# Side-chain swaps in a nanobody against formate dehydrogenase subunit gamma

The target, formate dehydrogenase subunit gamma from Actinomycetes: MTTSASDVTTEAAIGAIVAAHRGERGPLLEILHAVQAELGHIPKEAVPLLARELNLSRADVHGVITFYHDFRDAPAGRTTVRICRAEACQALGAADLVDCAREAGSPIGGTRADGSVTVEQVFCLGNCALGPSVEVDGKVLGRMTAERLRSVLGEAVTS

The starting nanobody, 121 residues long: QGQLVESGGGLVQPGGSLRLSCADAGDISSIHNMAWYRQAPGKERELVARILRIGGTDYADFVKGRFTISRDNAKSTLYLQMNSLKPEDTAMYYCARLSLYRETYGGRYYWGQGTRVTVSA

Here is the predicted structure of the unmutated complex.
Amino acid sequence: MTTSASDVTTEAAIGAIVAAHRGERGPLLEILHAVQAELGHIPKEAVPLLARELNLSRADVHGVITFYHDFRDAPAGRTTVRICRAEACQALGAADLVDCAREAGSPIGGTRADGSVTVEQVFCLGNCALGPSVEVDGKVLGRMTAERLRSVLGEAVTS
Amino acid sequence: QGQLVESGGGLVQPGGSLRLSCADAGDISSIHNMAWYRQAPGKERELVARILRIGGTDYADFVKGRFTISRDNAKSTLYLQMNSLKPEDTAMYYCARLSLYRETYGGRYYWGQGTRVTVSA
Repeated sequence: MTTSASDVTTEAAIGAIVAAHRGERGPLLEILHAVQAELGHIPKEAVPLLARELNLSRADVHGVITFYHDFRDAPAGRTTVRICRAEACQALGAADLVDCAREAGSPIGGTRADGSVTVEQVFCLGNCALGPSVEVDGKVLGRMTAERLRSVLGEAVTS
Repeated sequence: QGQLVESGGGLVQPGGSLRLSCADAGDISSIHNMAWYRQAPGKERELVARILRIGGTDYADFVKGRFTISRDNAKSTLYLQMNSLKPEDTAMYYCARLSLYRETYGGRYYWGQGTRVTVSA
């Protein structure tokens, strides 16, 4: 049997989380949230492991993971940038920001190859008068330009 | 979509406490991700705390255990308990609801009008 270091860490982390929720009624959702909080995503190895530990089918576990938008199946980048694509921000040039992110290796929904940045889209950051807007790790920035966005993306790489 | 209505702001001394409330007047469902953001004068709006529809919570680093986000599903109300308040916490506080759909990547934020918190001697 061959086990990588990441597989051992994943199994141990999940095992500890399952043990912490022993005796709880219907604990799968709480366990999945704890797994994501600790590992950053729900690894594929979690499905068979949780199915076995909780006496559920793999389909049941997988179905819960895919039903809720909250769960990621791959690691997010160290920094998350959300580009507002609401109508007002589109009118002020949000599409240029999307193109900029794609050209820098981070298309919408993607993570840059070096794991530094995940770029997502969002609608209405509450900053329409100062559009186009982005959110960088919870901070809402207005009057965003492609040049400024490149700086934000470059800073994430050097961190 | 219902209106989000914040309340509970006010003037408080450093070290004091406030509990902010956010009612979803048009929809009693609490199945959305919810958050508190704040915006101080002259600064950018920033996330304070987030609660996921099925449990988990996140806090900004500056909270450092002083604030607690919670929800009461029976009352369709989101709370932010704020303890050990500092002058730096002075800001307009906004309740936000984020609707995520599996068919679209990304979400839509719905915002309240805000409630003012002032921390001064």

In the starting model, the nanobody's framework residues Tyr37, Glu44, Arg45 and Leu47 lay against the target between Glu135 and Leu141. Its CDR3 loop and framework Trp111 ran along target Gln121 to Leu125, with target Arg82 nearby. Numbering is sequential along each chain and follows no antibody scheme.

All structures and outcomes here were computed rather than measured, each effect reflecting how a predicted interface was rated.

## Trial 1: Position 109

The first swap put valine in place of Tyr109, a CDR3 residue that hydrogen-bonded to target Arg82 and Glu135, rested on Val122 and Leu125, and paired backbones with Phe123. The variant underperformed the starting design in silico and had no reliable pose. Valine probably could not replace the ring's packing or the hydroxyl's bonds.

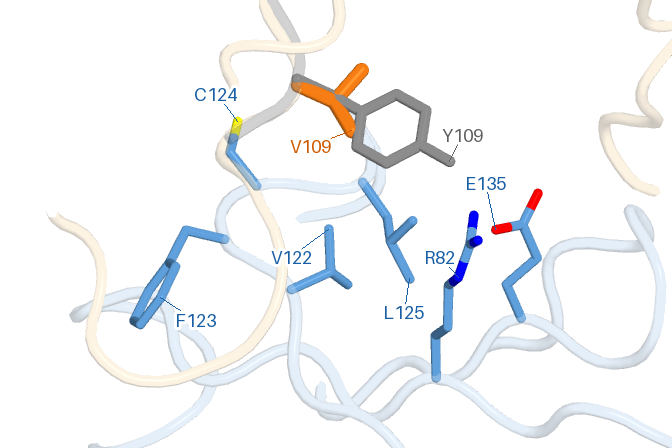
Valine (orange) in place of Tyr109 (gray), overlaid on the earlier pose, with target Arg82, Val122, Leu125 and Glu135 in blue. Here and below, any dashes link polar atoms that lie close in one sampled model; the text follows the consensus of the predictions, so the two can differ.

## Trial 2: Position 56

Next came aspartate in place of Gly56, which sat in CDR2 without a consistent target contact. This underperformed the start, and the nanobody could not be placed with confidence. No lost contact explains that, though the loop may need glycine's flexibility.

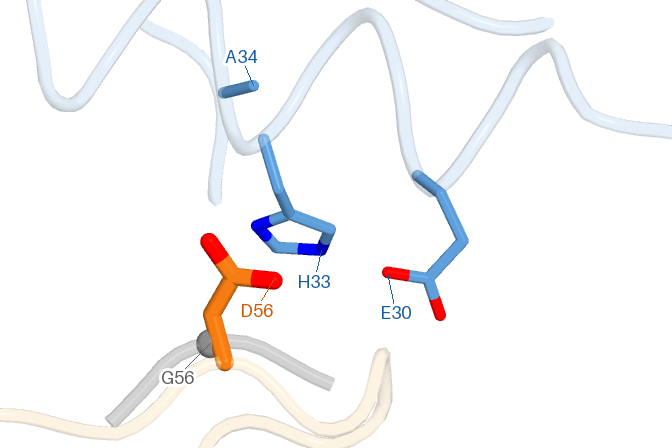
Aspartate in place of Gly56, overlaid on the earlier pose, with target Glu30, His33 and Ala34.

## Trial 3: Position 107

Serine went in place of Gly107, whose backbone hydrogen-bonded to that of target Phe123. In silico it outperformed the start, becoming the current lead. The same bond remained and none was added, so the gain may have come from a less flexible CDR3 backbone.

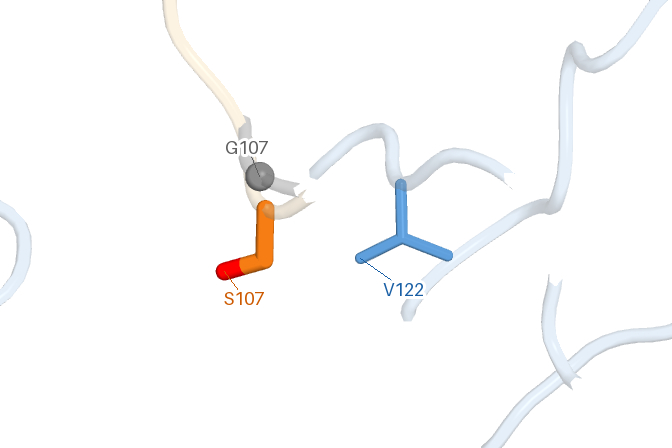
Serine in place of Gly107 beside target Val122, with the old binder overlaid on the new pose.

## Trial 4: Position 107

Valine was then tried in place of Ser107, at the same backbone pairing with target Phe123. It ran about level with the current lead, and serine stayed. The pairing persisted, and binder Ile54 picked up contact with target Glu38. Either side chain may steady the loop similarly.

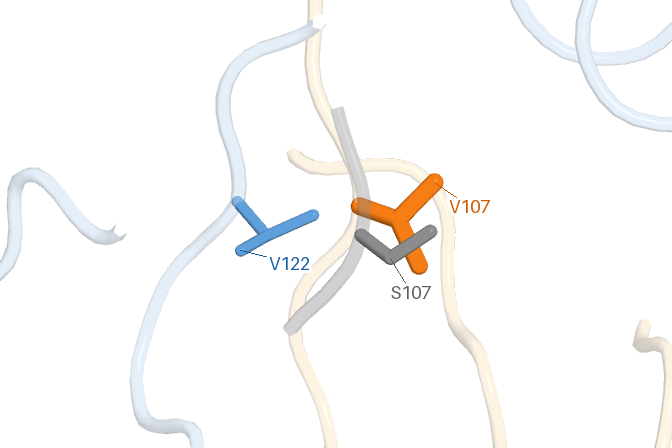
Valine in place of Ser107 beside target Val122.

## Trial 5: Position 109

Threonine in place of Tyr109 changed the residue bridging target Arg82 and Glu135. The variant underperformed by a wide margin, with no trustworthy pose. Threonine has a hydroxyl but, like valine, is probably too short to reach those partners.

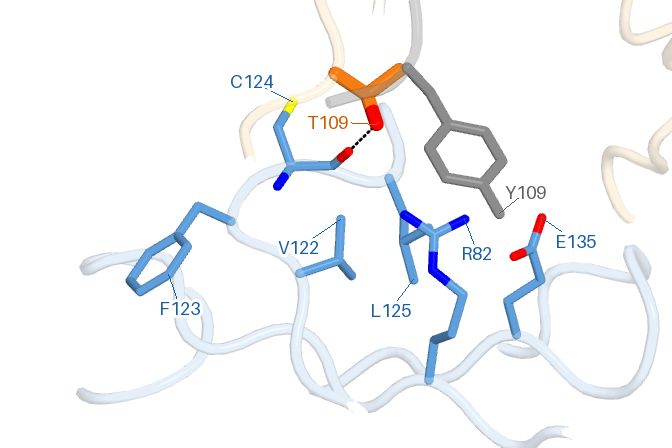
Threonine in place of Tyr109, with target Arg82, Val122, Leu125 and Glu135.

## Trial 6: Position 100

This trial put phenylalanine in place of Leu100, a CDR3 residue that only grazed target Ala37. It outperformed the current lead and was carried forward. The pose shifted, and the ring settled against target Leu29, Glu30 and His33, probably covering that helical face better than leucine could.

Elsewhere, binder Ile54 gained a backbone hydrogen bond to target Glu38, while binder Thr104 and Tyr105 met target Phe123 and Leu29, respectively. Hydrogen bonds to target Gln121 and Cys124 were lost.

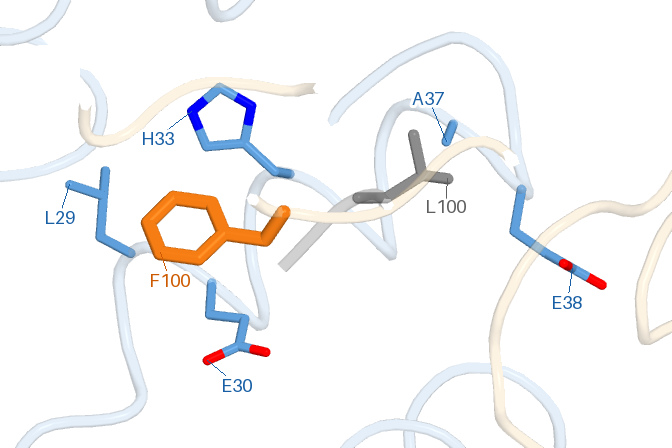
Phenylalanine in place of Leu100, with target Leu29, Glu30, His33 and Ala37.

## Trial 7: Position 108

Methionine went in place of Arg108, which lay against target Phe123 and Cys124. The swap underperformed in silico. Methionine merely brushed those residues and target Val122, although binder Tyr105 gained contact with target Tyr68. Arginine's length and flat guanidinium group may fit this surface better.

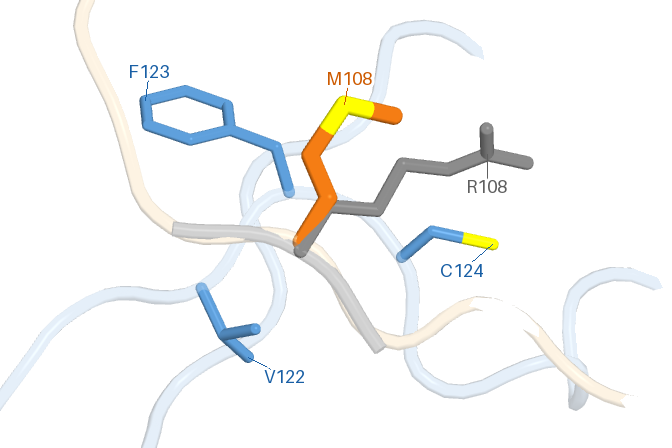
Methionine in place of Arg108, with target Val122, Phe123 and Cys124.

## Trial 8: Position 33

In CDR1, lysine was tried in place of Asn33, which lightly touched target Ala37 and Glu38. It underperformed the current lead. Lysine found no steady partner, and the pose moved. Binder Trp111 regained its bond to target Cys124, but binder Ile54 lost its bond to target Glu38, and binder Phe100 left target Leu29 and Glu30. The longer side chain may not have fitted the earlier arrangement.

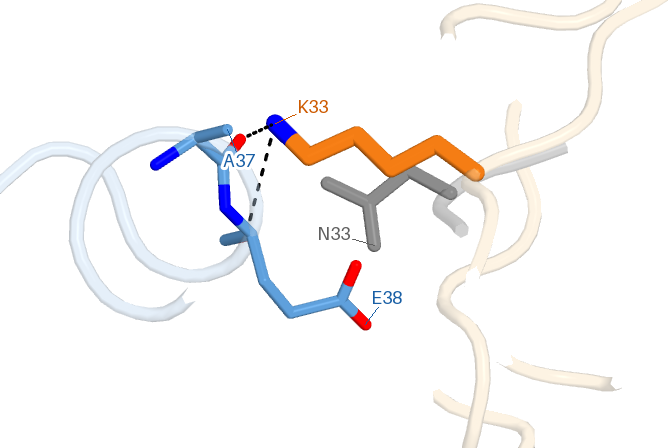
Lysine in place of Asn33, with target Ala37 and Glu38.

## Trial 9: Positions 52 and 102

Two swaps came together: histidine in place of Leu52, which rested on target Glu38, and aspartate in place of Arg102, which formed a salt bridge with target Glu30 and a hydrogen bond with the target's Arg25 backbone. The pair underperformed heavily.

Neither new residue held a contact, and in the shifted pose binder Ile54 traded target Ala13 and Glu38 for His33. Repulsion between the aspartate and target Glu30 is plausible, but neither swap was tested alone.

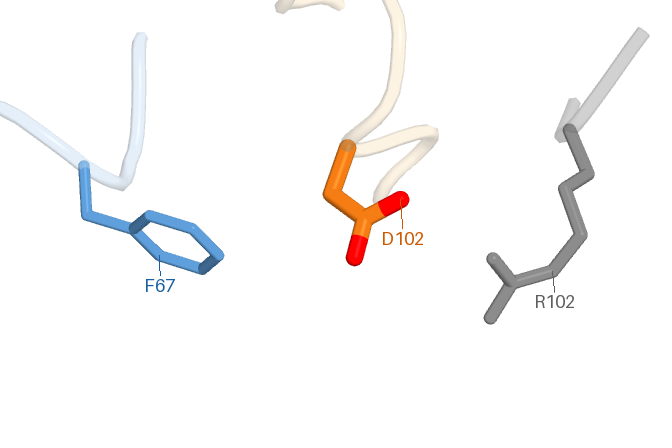
Aspartate in place of Arg102, with target Phe67 and the old binder overlaid on the new pose.

## Trial 10: Position 106

Arginine went in place of Gly106, a CDR3 residue that skimmed target His33 and Phe123. In silico, the variant underperformed. Arginine packed against target Phe123 and several contacts appeared elsewhere, but binder Thr104 lost its hold on that ring. A large side chain here may have disturbed the loop.

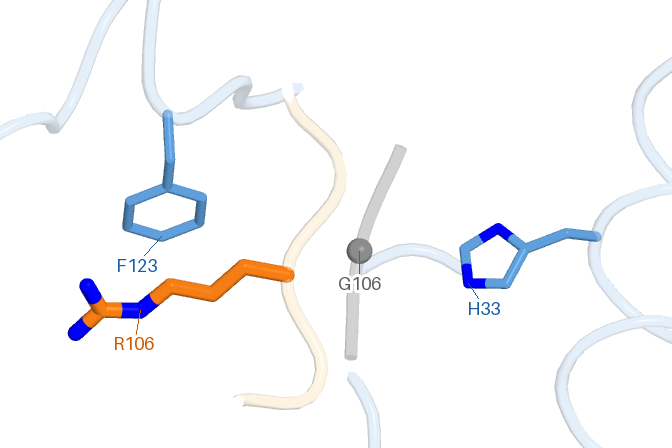
Arginine in place of Gly106, with target His33 and Phe123.

## Trial 11: Position 100

Histidine in place of Phe100 changed the ring lying on target Leu29, Glu30 and His33. This underperformed the current lead. The pose shifted, leaving histidine only a glancing contact with target Asp70, and binder Ile54 and Thr104 lost contacts too. Taken with leucine, this suggests the site prefers a side chain both aromatic and hydrophobic.

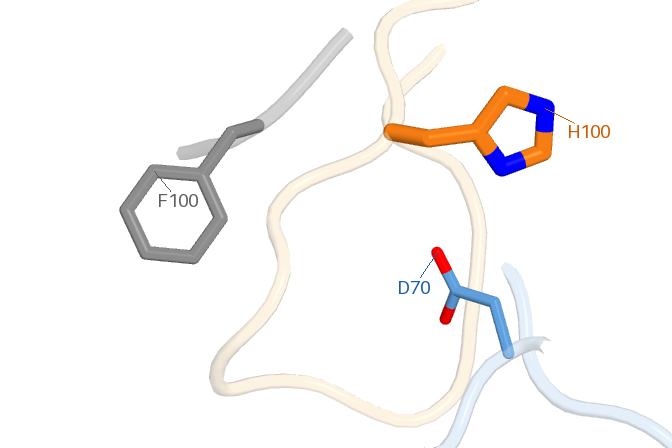
Histidine in place of Phe100, with target Asp70 and the old binder overlaid on the new pose.

## Trial 12: Position 98

Lysine was put in place of Leu98, a CDR3 residue in faint contact with target Ala37 and Val122. The result underperformed in silico. Lysine ended up near target Arg82, so repulsion between positive charges is the likely cause.

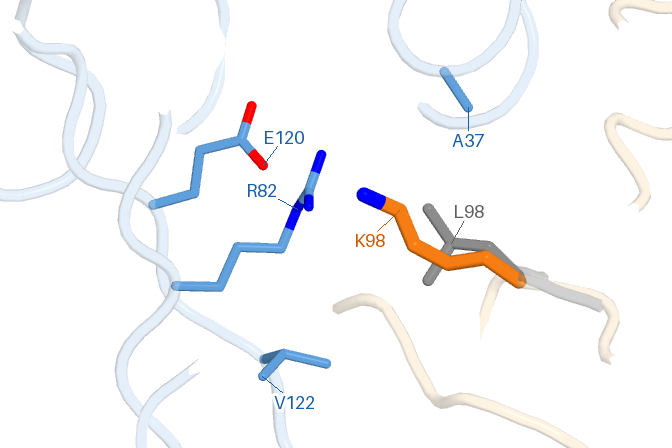
Lysine in place of Leu98, with target Ala37, Arg82, Glu120 and Val122.

## Trial 13: Position 53

In CDR2, phenylalanine went in place of Arg53, which made a backbone hydrogen bond to target Glu38. The variant outperformed the current lead and replaced it. That bond survived, and the ring lay across target Ala16, Ile17 and Ala20. This nonpolar helical patch probably suits phenylalanine better than a charged side chain.

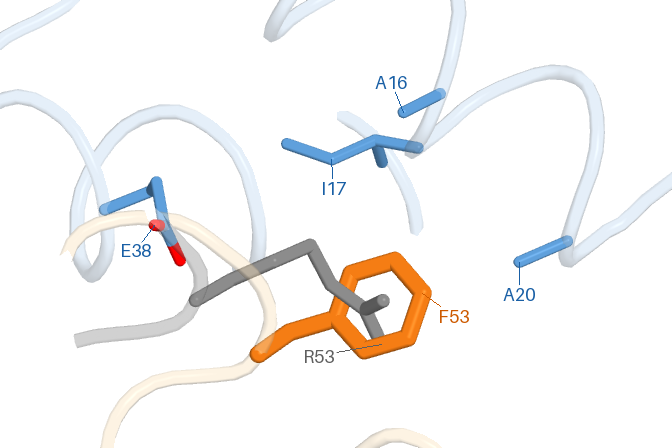
Phenylalanine in place of Arg53, with target Ala16, Ile17, Ala20 and Glu38.

## Trial 14: Positions 58 and 107

This trial combined alanine in place of Asp58, a CDR2 residue without a stable target contact, and isoleucine in place of Ser107, the backbone partner of target Phe123. Together they outperformed the current lead, and both were kept.

Isoleucine retained the pairing and reached target His33, while alanine made no steady contact. Binder Tyr109 gained packing on target Glu135, and binder Arg50 no longer sat near target Arg82. Added packing and reduced repulsion may both have helped, but the credit cannot be assigned to either swap.

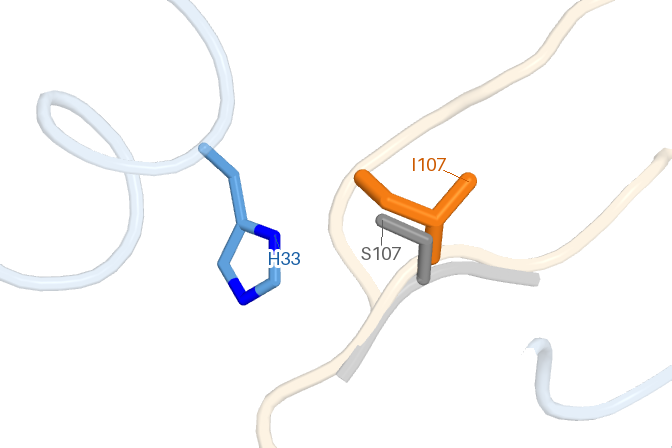
Isoleucine in place of Ser107, with target His33.

## Trial 15: Position 108

Valine was tried in place of Arg108, which still lay on target Phe123 and Cys124. It underperformed severely and yielded no dependable pose. Since methionine had also fallen short, the position seems to need reach and a broad packing surface, and valine offers little of either.

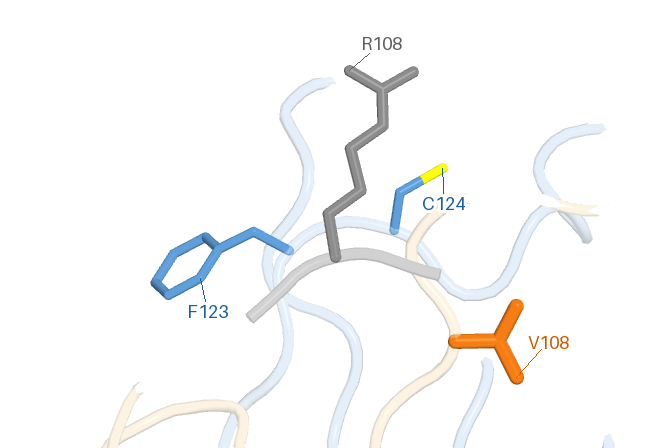
Valine in place of Arg108, overlaid on the earlier pose, with target Phe123 and Cys124.

## Trial 16: Position 106

Glutamate went in place of Gly106, at its light contact with target His33 and Phe123. The variant greatly underperformed in silico, and its placement was uncertain. With both charges having fared poorly, glycine's small size or backbone freedom probably mattered.

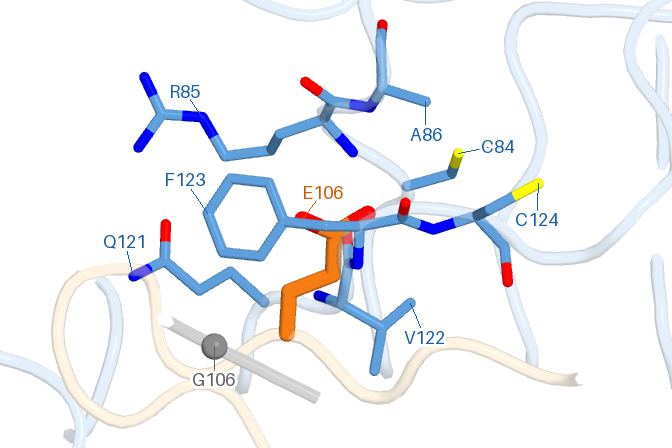
Glutamate in place of Gly106, overlaid on the earlier pose, with target Cys84 to Ala86 and Gln121 to Cys124.

## Trial 17: Position 31

Leucine was put in place of Ile31, a CDR1 residue resting on target Ala20 and His21. It roughly matched the current lead, so isoleucine stayed. Leucine held target Ala20 but not His21, and binder Ala58 gained contact with target Thr3. The position apparently tolerates either isomer.

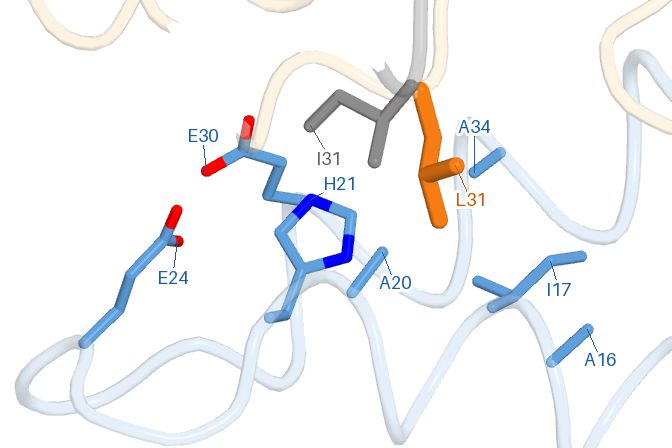
Leucine in place of Ile31, with target Ala16, Ile17, Ala20 and His21.

## The best design and what the target wants

The best design overall was that of trial 14: QGQLVESGGGLVQPGGSLRLSCADAGDISSIHNMAWYRQAPGKERELVARILFIGGTAYADFVKGRFTISRDNAKSTLYLQMNSLKPEDTAMYYCARLSFYRETYGIRYYWGQGTRVTVSA

It carried Phe53, Ala58, Phe100 and Ile107, far outperformed the start in silico, and had a confidently predicted interface.

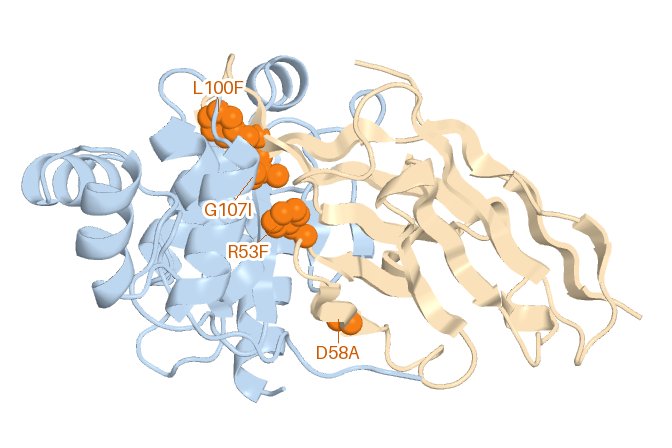
The final complex, with the target pale blue, the binder pale orange and side chains that differ from the start as orange spheres.

The predictions favor keeping the nanobody's framework against target Glu135 to Leu141 and its CDR3 along target Val122 to Leu125. There they prefer tyrosine at binder position 109, bridging target Arg82 and Glu135, and arginine at 108 for packing. At binder position 107, serine outperformed glycine and valine matched serine, while isoleucine, tested only alongside Ala58, also reached target His33.

On the target's helices, the predictions favor hydrophobic rings: binder Phe53 over target Ala16, Ile17 and Ala20, and binder Phe100 over target Leu29, Glu30 and His33. Isoleucine or leucine serves at binder position 31.

In the binder, they disfavor short branched residues at 108 and 109, methionine at 108, histidine at 100, lysine at 33 or 98, and charged replacements for Gly56 or Gly106. They also favor retaining Leu52 and Arg102, though these were only changed together.